Client: An arginine on one strand of the target, a WGR domain-containing protein, is gripped by both chains of my antibody Fv. What surrounds it?

Target: MTPHDGTAAHVRYEIRFQSLFHSGRGLSFPCDAHGRVRVDELSDRARHNFHQAQAMVGREYATPAVQLAELH

Starting design: VH: QVQLVESGGGVVQPGRSLRLSCAASGFTLSSFAMHWVRQAPGKGLEWVAVMNSDGSNTDYVDSVKGRFTISRDNSKNTLYLQMNRLRAEDTAVYYCARGVKIIDVFKRSPLGYDISVWGQGTTVTVSS VL: DIQMTQSPSSLSASVGDRVTITCRASQGINNNLGWYQQKPGKAPKRLIYAADSLESGVPSRFSGSGSGTEFTLTISSVQPEDFVTYYCLQHYKSRYTFGGGTKVEIK

The predicted pose of the binder on its target:
Amino acid sequence: MTPHDGTAAHVRYEIRFQSLFHSGRGLSFPCDAHGRVRVDELSDRARHNFHQAQAMVGREYATPAVQLAELH
Amino acid sequence: QVQLVESGGGVVQPGRSLRLSCAASGFTLSSFAMHWVRQAPGKGLEWVAVMNSDGSNTDYVDSVKGRFTISRDNSKNTLYLQMNRLRAEDTAVYYCARGVKIIDVFKRSPLGYDISVWGQGTTVTVSS
Amino acid sequence: DIQMTQSPSSLSASVGDRVTITCRASQGINNNLGWYQQKPGKAPKRLIYAADSLESGVPSRFSGSGSGTEFTLTISSVQPEDFVTYYCLQHYKSRYTFGGGTKVEIK
């Protein structure tokens, strides 16, 4: 049961900016396993939100973390 | 589907002009950095030009500066390369390509524009 | 401009061999390096982005490593379809530059 070439099938990651003040609120964006975001592939709205989230780390958001994307 | 289709190549004499077109579909061209890359027969890839997503910043390889102009028409979702005063050494397949800006959240270092999506190419031959 | 020195310019291998291709940058480019495969008569296709990240749909036998000035593309067990040409690209700053290419040939 050993795949030879493995699956290039992706594991989907996201970078999560968790709200410091509102439990259950946060922003997530697609990324690679190392937290690299392709910002030009985001919608205009998501790109704006991403830059705002980065600027607000430590004020509105906790230190961001990479996690597996929800399968839901 | 994201797709880029180049056109406008042909055979021309030295000193003449050509305009290449690159029709984009499946995405809004003005949201991305766009590149032209060329490949002379039997040779490697050479980056030619870039236009940033906002259209205000362009850059060119030295050998084409002052002769080639990258431009776009957002209403047609089309990128152009105007090539003036063509030389034999401009003979190549010309590829249109889409760039993507990558940000590393943990290093806070902006990356330049990569090249992720390529067109099929259009051939330009400059010969007497 | 940043020079990219790619080596070797060509190599011969048998199916199943491990293949290693190197690019060196004339100055630090962090991880702003992509690896591309080009089949004859076709446009290039990206294999690796950000030096070490595998593009979706690319077989896991391909891997990238390195940062700063020295970068490596490895094919762990080369397959018949891999006997084509490979390029690196620095995208740290314009004017962007490709390596000279490596043609991988069947022995």

Consultant: That is target R36, with each chain numbered sequentially. It forms salt bridges with heavy D104 and light D52, and hydrogen bonds with light A50 and S53. The CDR-H3 loop pairs its backbone with target G35, V37 and V39, while heavy I103, V105 and F106 cover a hydrophobic patch that includes target I15, F50, P64 and V66. All structures and binding outcomes here come from computation, not measurement.

Client: What does heavy L29->I in CDR-H1 do?

Consultant: Predicted binding is reduced. Heavy L29 has no stable contact with the target, and the variant cannot be placed reliably, so contacts don't explain the loss. Leucine stays.

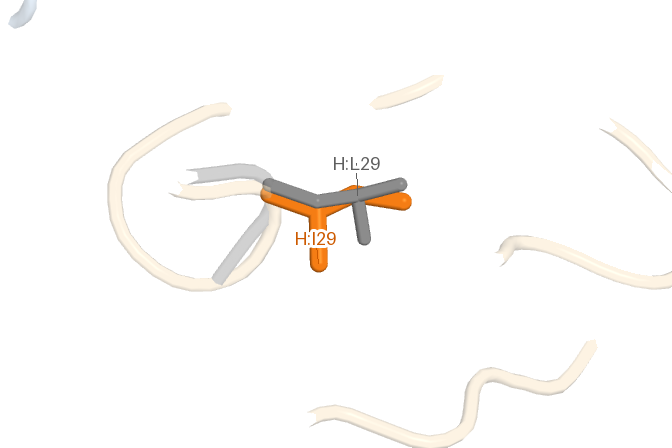
Heavy L29->I is overlaid on the earlier pose, old side chain gray and new orange, with no target residue (blue in other close-ups) near enough to draw. In every panel, a dashed line is a polar contact in that particular model; the text counts only contacts that most of the models share.

Client: And heavy F32->H, in the same loop?

Consultant: This also reduces predicted binding. Heavy F32 rests against target D40, whereas the histidine design has no trustworthy modelled position. The smaller, more polar ring may pack less well there, so phenylalanine remains.

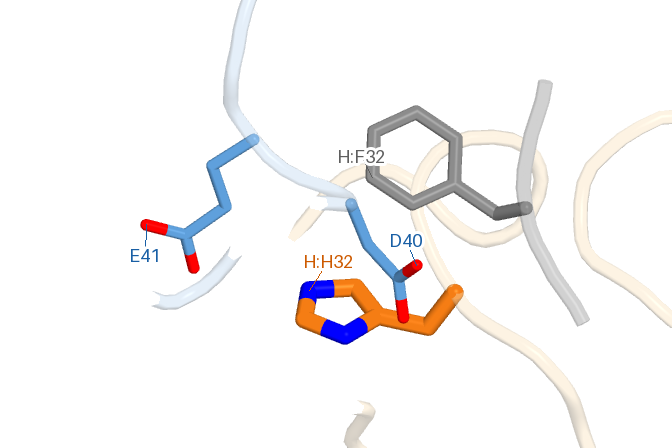
Heavy F32->H is shown with target D40 and E41.

Client: What about heavy A33->R together with heavy S53->K?

Consultant: Predicted binding is improved, making this the best design so far. Neither original residue holds the target steadily, nor does the new arginine. Heavy K53, however, reaches from CDR-H2 to form a salt bridge with target D40, and heavy L111 now leans on target R36. The new charge pair is the likeliest reason, though the changes aren't tested separately. Both carry forward.

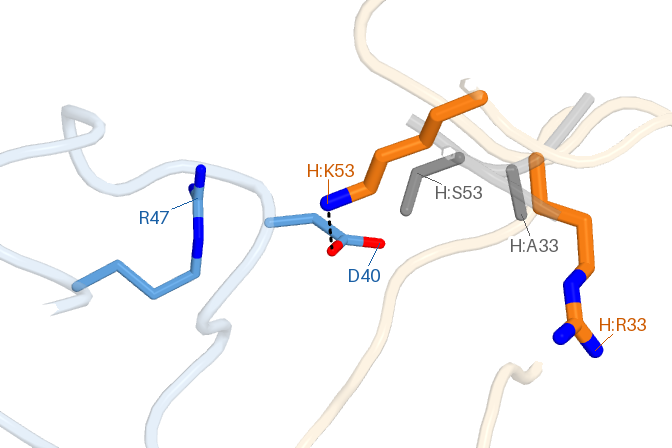
Heavy S53->K and A33->R are shown with target D40 and R47.

Client: Suppose heavy K53->S is combined with heavy K101->V.

Consultant: Predicted binding is greatly reduced, and neither change is kept. Serine cannot supply the salt bridge to target D40. Heavy K101 touches target V39 and makes backbone hydrogen bonds to V39 and D40, but this variant's placement is too uncertain to say what valine preserves.

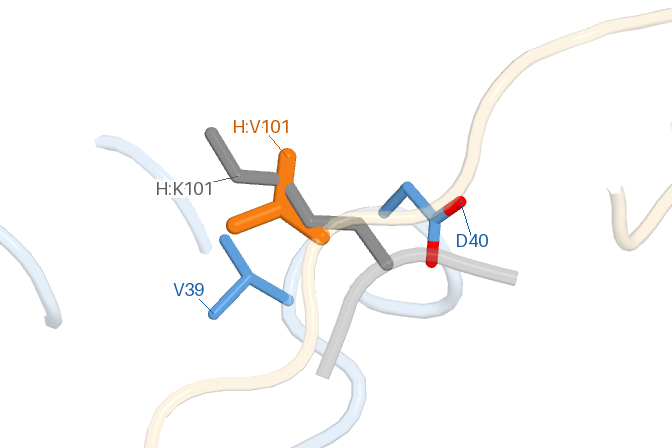
Heavy K101->V is shown with target V39 and D40.

Client: On the light chain, how does N31->K fare?

Consultant: It improves predicted binding and joins the best design so far. Light N31, in CDR-L1, only grazes target R36, and lysine puts a positive charge near that arginine. Like charges ordinarily repel, so the contacts don't account for this gain.

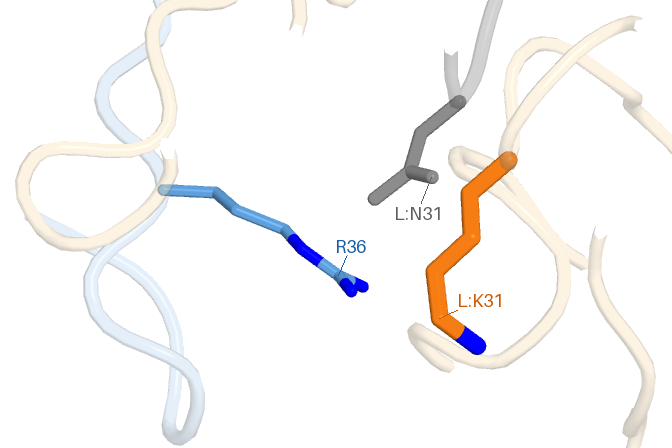
Light N31->K is shown beside target R36.

Client: What happens with heavy V100->R and Y113->D, both in CDR-H3?

Consultant: The pair reduces predicted binding and is dropped. In the best design so far, heavy V100 lies against target R38 and E41. Arginine keeps both contacts and adds a salt bridge to E41, but brings its charge close to R38. Aspartate loses heavy Y113's faint contact with target D40.

Elsewhere, the heavy K53 bridge to D40 disappears, heavy K101 stops packing against target V39, and light E55 approaches the like-charged target E41. These costs may outweigh the new bridge.

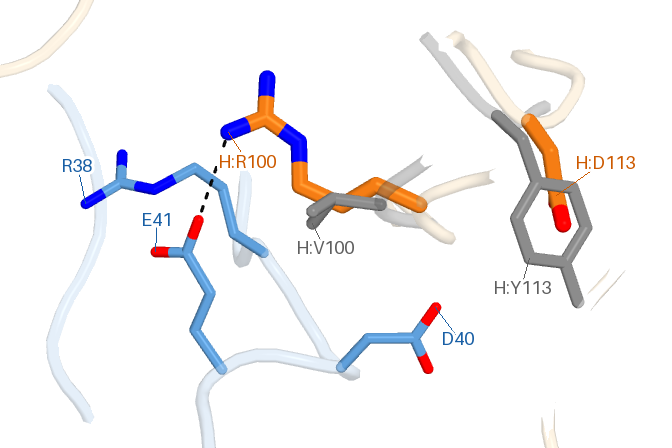
Heavy V100->R and Y113->D are shown with target R38, D40 and E41.

Client: And heavy K53->S with K101->V, now that light K31 is present?

Consultant: Again predicted binding is greatly reduced, so both lysines stay. Heavy S53 makes no lasting contact in place of the bridge to target D40. Heavy V101 keeps the backbone pairing with target V39, but loses the packing there and the hydrogen bond to D40. Heavy V100 also lets go of target E41, and heavy F106 of target P64, suggesting a loosening along CDR-H3.

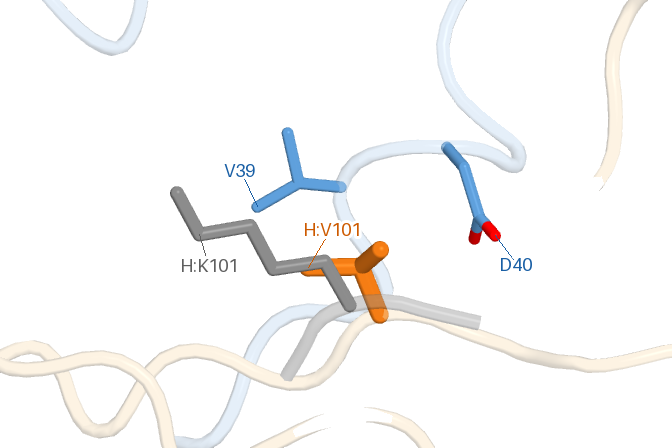
Heavy K101->V appears beside target V39 and D40.

Client: How about heavy L111->I?

Consultant: Predicted binding is essentially unchanged. Either side chain at this CDR-H3 position sits against target R36, so the contact seems tolerant of different branching. Leucine is retained.

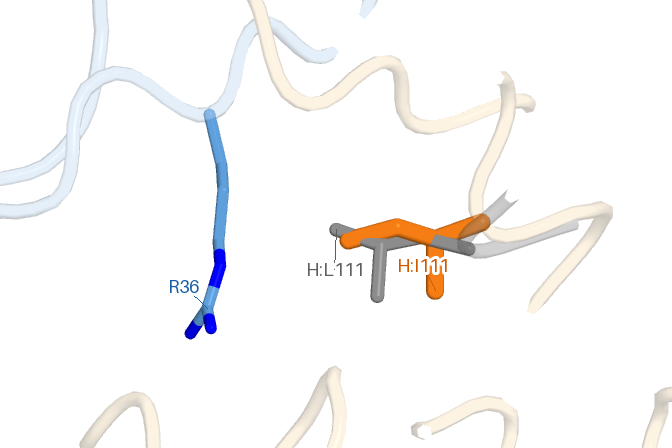
Heavy L111->I is shown with target R36.

Client: What comes of heavy F32->Y plus heavy K101->V?

Consultant: A large reduction in predicted binding, and neither carries forward. Tyrosine maintains the packing against target D40 and adds a hydrogen bond to its backbone. Valine keeps the backbone bonds but packs against D40 instead of target V39. Meanwhile heavy K53 loses its bridge to D40, and heavy V100 its contact with target R38. Rearrangement around D40 may be responsible, but neither change can be blamed alone.

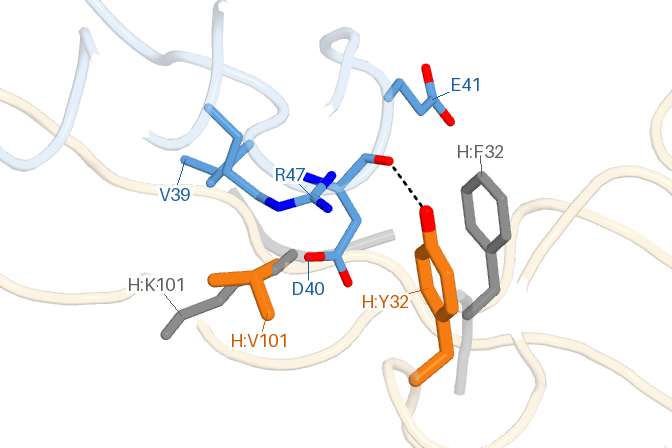
Heavy F32->Y and K101->V are shown with target V39, D40, E41 and R47.

Client: Take heavy S31->K with heavy F106->Y.

Consultant: That leaves predicted binding about the same. Heavy S31 just brushes target D40, while lysine forms a salt bridge with target D44. Heavy F106 covers target I15, G35, P64 and V66. Tyrosine instead lies against H34, A65 and V66, hydrogen bonding to the V66 backbone. New polar contacts may offset lost hydrophobic ones. The best design so far stands.

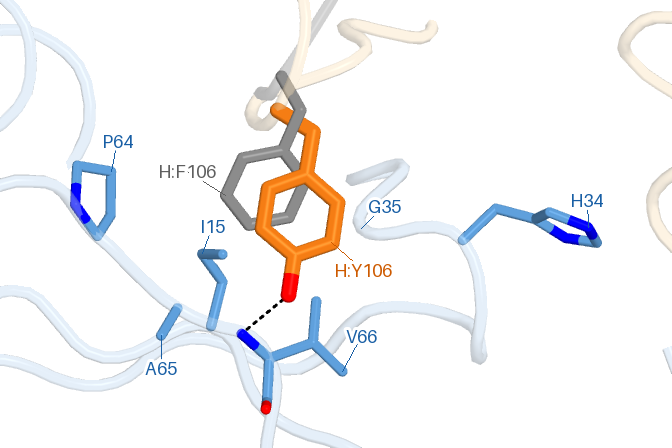
Heavy F106->Y is shown with target I15, H34, G35, P64, A65 and V66.

Client: What if heavy V100->A accompanies heavy K101->V?

Consultant: Predicted binding is reduced, so both are set aside. Alanine gives up the packing against target R38 and E41 and scarcely reaches D40, while heavy V101 preserves the lysine's contacts. Target D40 gains heavy R98 and S116 as partners but loses heavy K53, and light A50 loses its hydrogen bond to target R36. The replacement contacts apparently don't compensate.

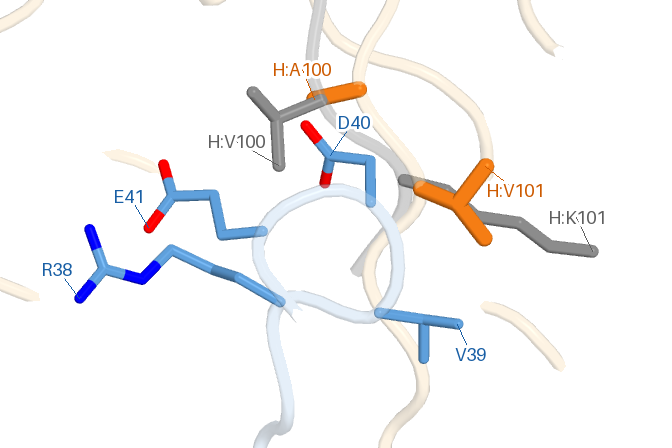
Heavy V100->A and K101->V are shown with target R38, V39, D40 and E41.

Client: And light S53->R, in CDR-L2?

Consultant: Here predicted binding is sharply reduced. Light S53 hydrogen bonds to target D32, H34 and R36, and the arginine design yields no dependable complex. A long, positive side chain probably fits badly in that small polar space beside R36. Serine stays.

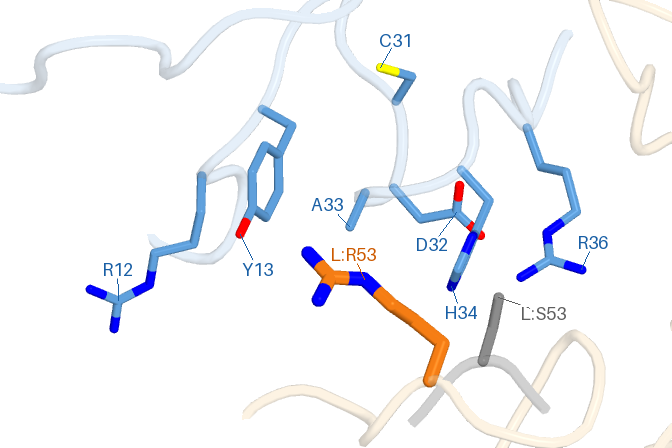
Light S53->R is shown with nearby target residues, including D32, H34 and R36.

Client: Does heavy D54->S make a difference?

Consultant: Predicted binding is about level. Neither residue at this CDR-H2 position engages the target consistently, which fits the lack of effect. The change isn't adopted.

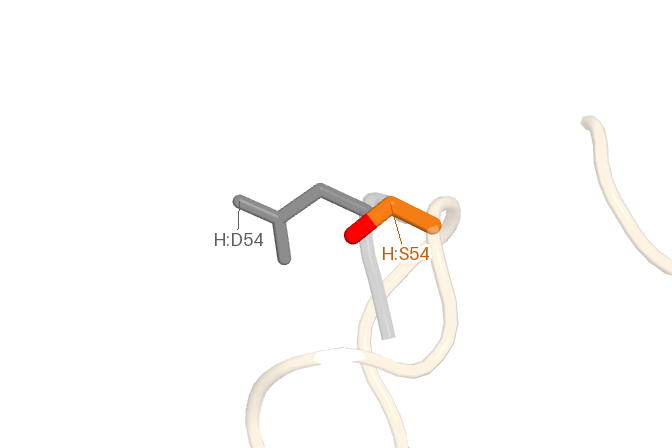
Heavy D54->S is shown, with no target residue close enough to draw.

Client: What does heavy F106->E give?

Consultant: Reduced predicted binding. The ring's contacts with target I15, G35, P64 and V66 vanish, and glutamate finds no stable partner. A carboxylate is costly to strip of water, and this largely nonpolar patch probably offers little in return. The change is discarded.

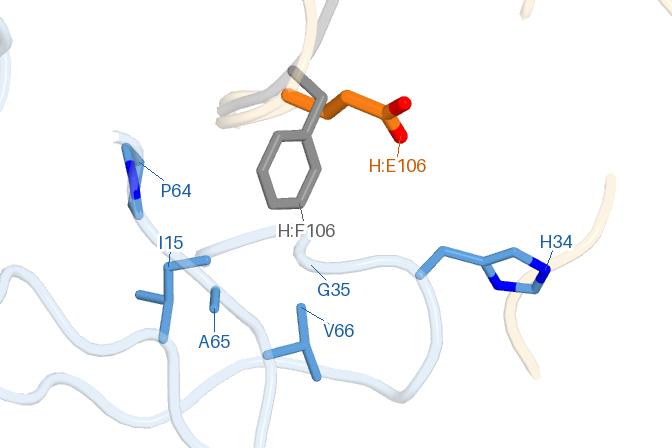
Heavy F106->E is shown with target residues including I15, G35, P64 and V66.

Client: And heavy F106->L?

Consultant: Predicted binding is improved, and leucine is kept. It holds on to target I15 and V66 while giving up G35 and P64. Neighbouring heavy V105 gains contact with target V37, although heavy K101 no longer packs against target V39. A smaller hydrophobic side chain may let the loop settle more snugly.

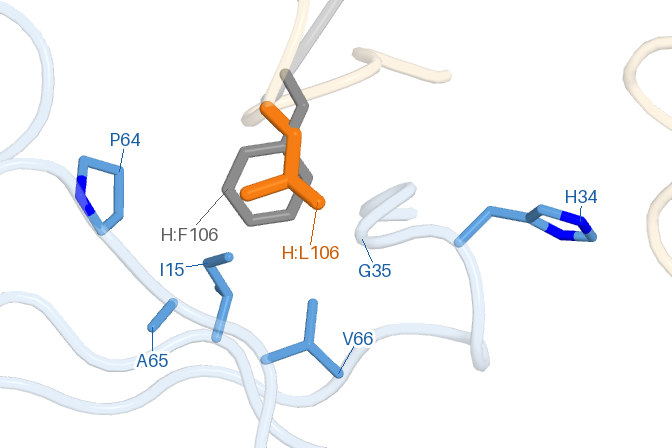
Heavy F106->L is shown with target residues including I15, G35, P64 and V66.

Client: Which design is best overall?

Consultant: The one carrying heavy A33->R, S53->K and F106->L with light N31->K. Its predicted binding is greatly improved over the start, and its interface is modelled with confidence.

Final design: VH: QVQLVESGGGVVQPGRSLRLSCAASGFTLSSFRMHWVRQAPGKGLEWVAVMNKDGSNTDYVDSVKGRFTISRDNSKNTLYLQMNRLRAEDTAVYYCARGVKIIDVLKRSPLGYDISVWGQGTTVTVSS VL: DIQMTQSPSSLSASVGDRVTITCRASQGINKNLGWYQQKPGKAPKRLIYAADSLESGVPSRFSGSGSGTEFTLTISSVQPEDFVTYYCLQHYKSRYTFGGGTKVEIK

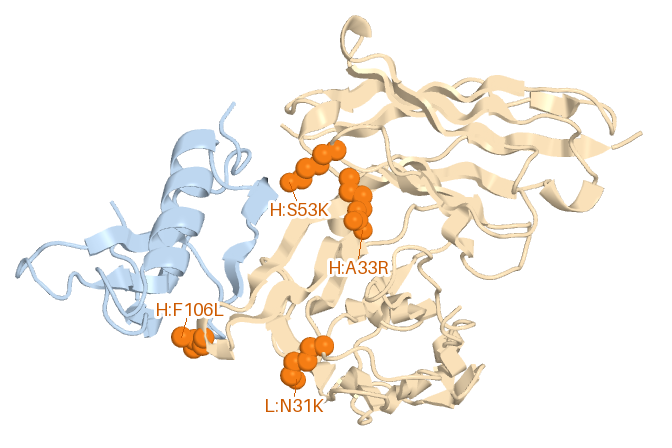
The final complex is shown with the target pale blue, the binder pale orange and the side chains that differ from the start as orange spheres.

Client: So what does this target want from a binder?

Consultant: The predictions favor a CDR-H3 backbone paired with target G35, V37 and V39, with hydrophobic side chains at heavy 103, 105 and 106. At 106, leucine does better than phenylalanine, and glutamate worse.

Around that core, they favor complementary charges: heavy D104 and light D52 for target R36, light E55 for R38, heavy R98 for E41 and heavy K53 for D40. Light K31 is a favorable but unexplained exception. Light 53 suits a small hydrogen-bonding serine, heavy 32 phenylalanine, and heavy 111 either leucine or isoleucine.

They argue against arginine at light 53, histidine at heavy 32 and isoleucine at heavy 29. Heavy V100 and K101 look worth keeping, although they only ever change alongside other residues. Finally, they discourage trading the heavy K53 bridge for other polar contacts, since every design that gives it up has reduced predicted binding.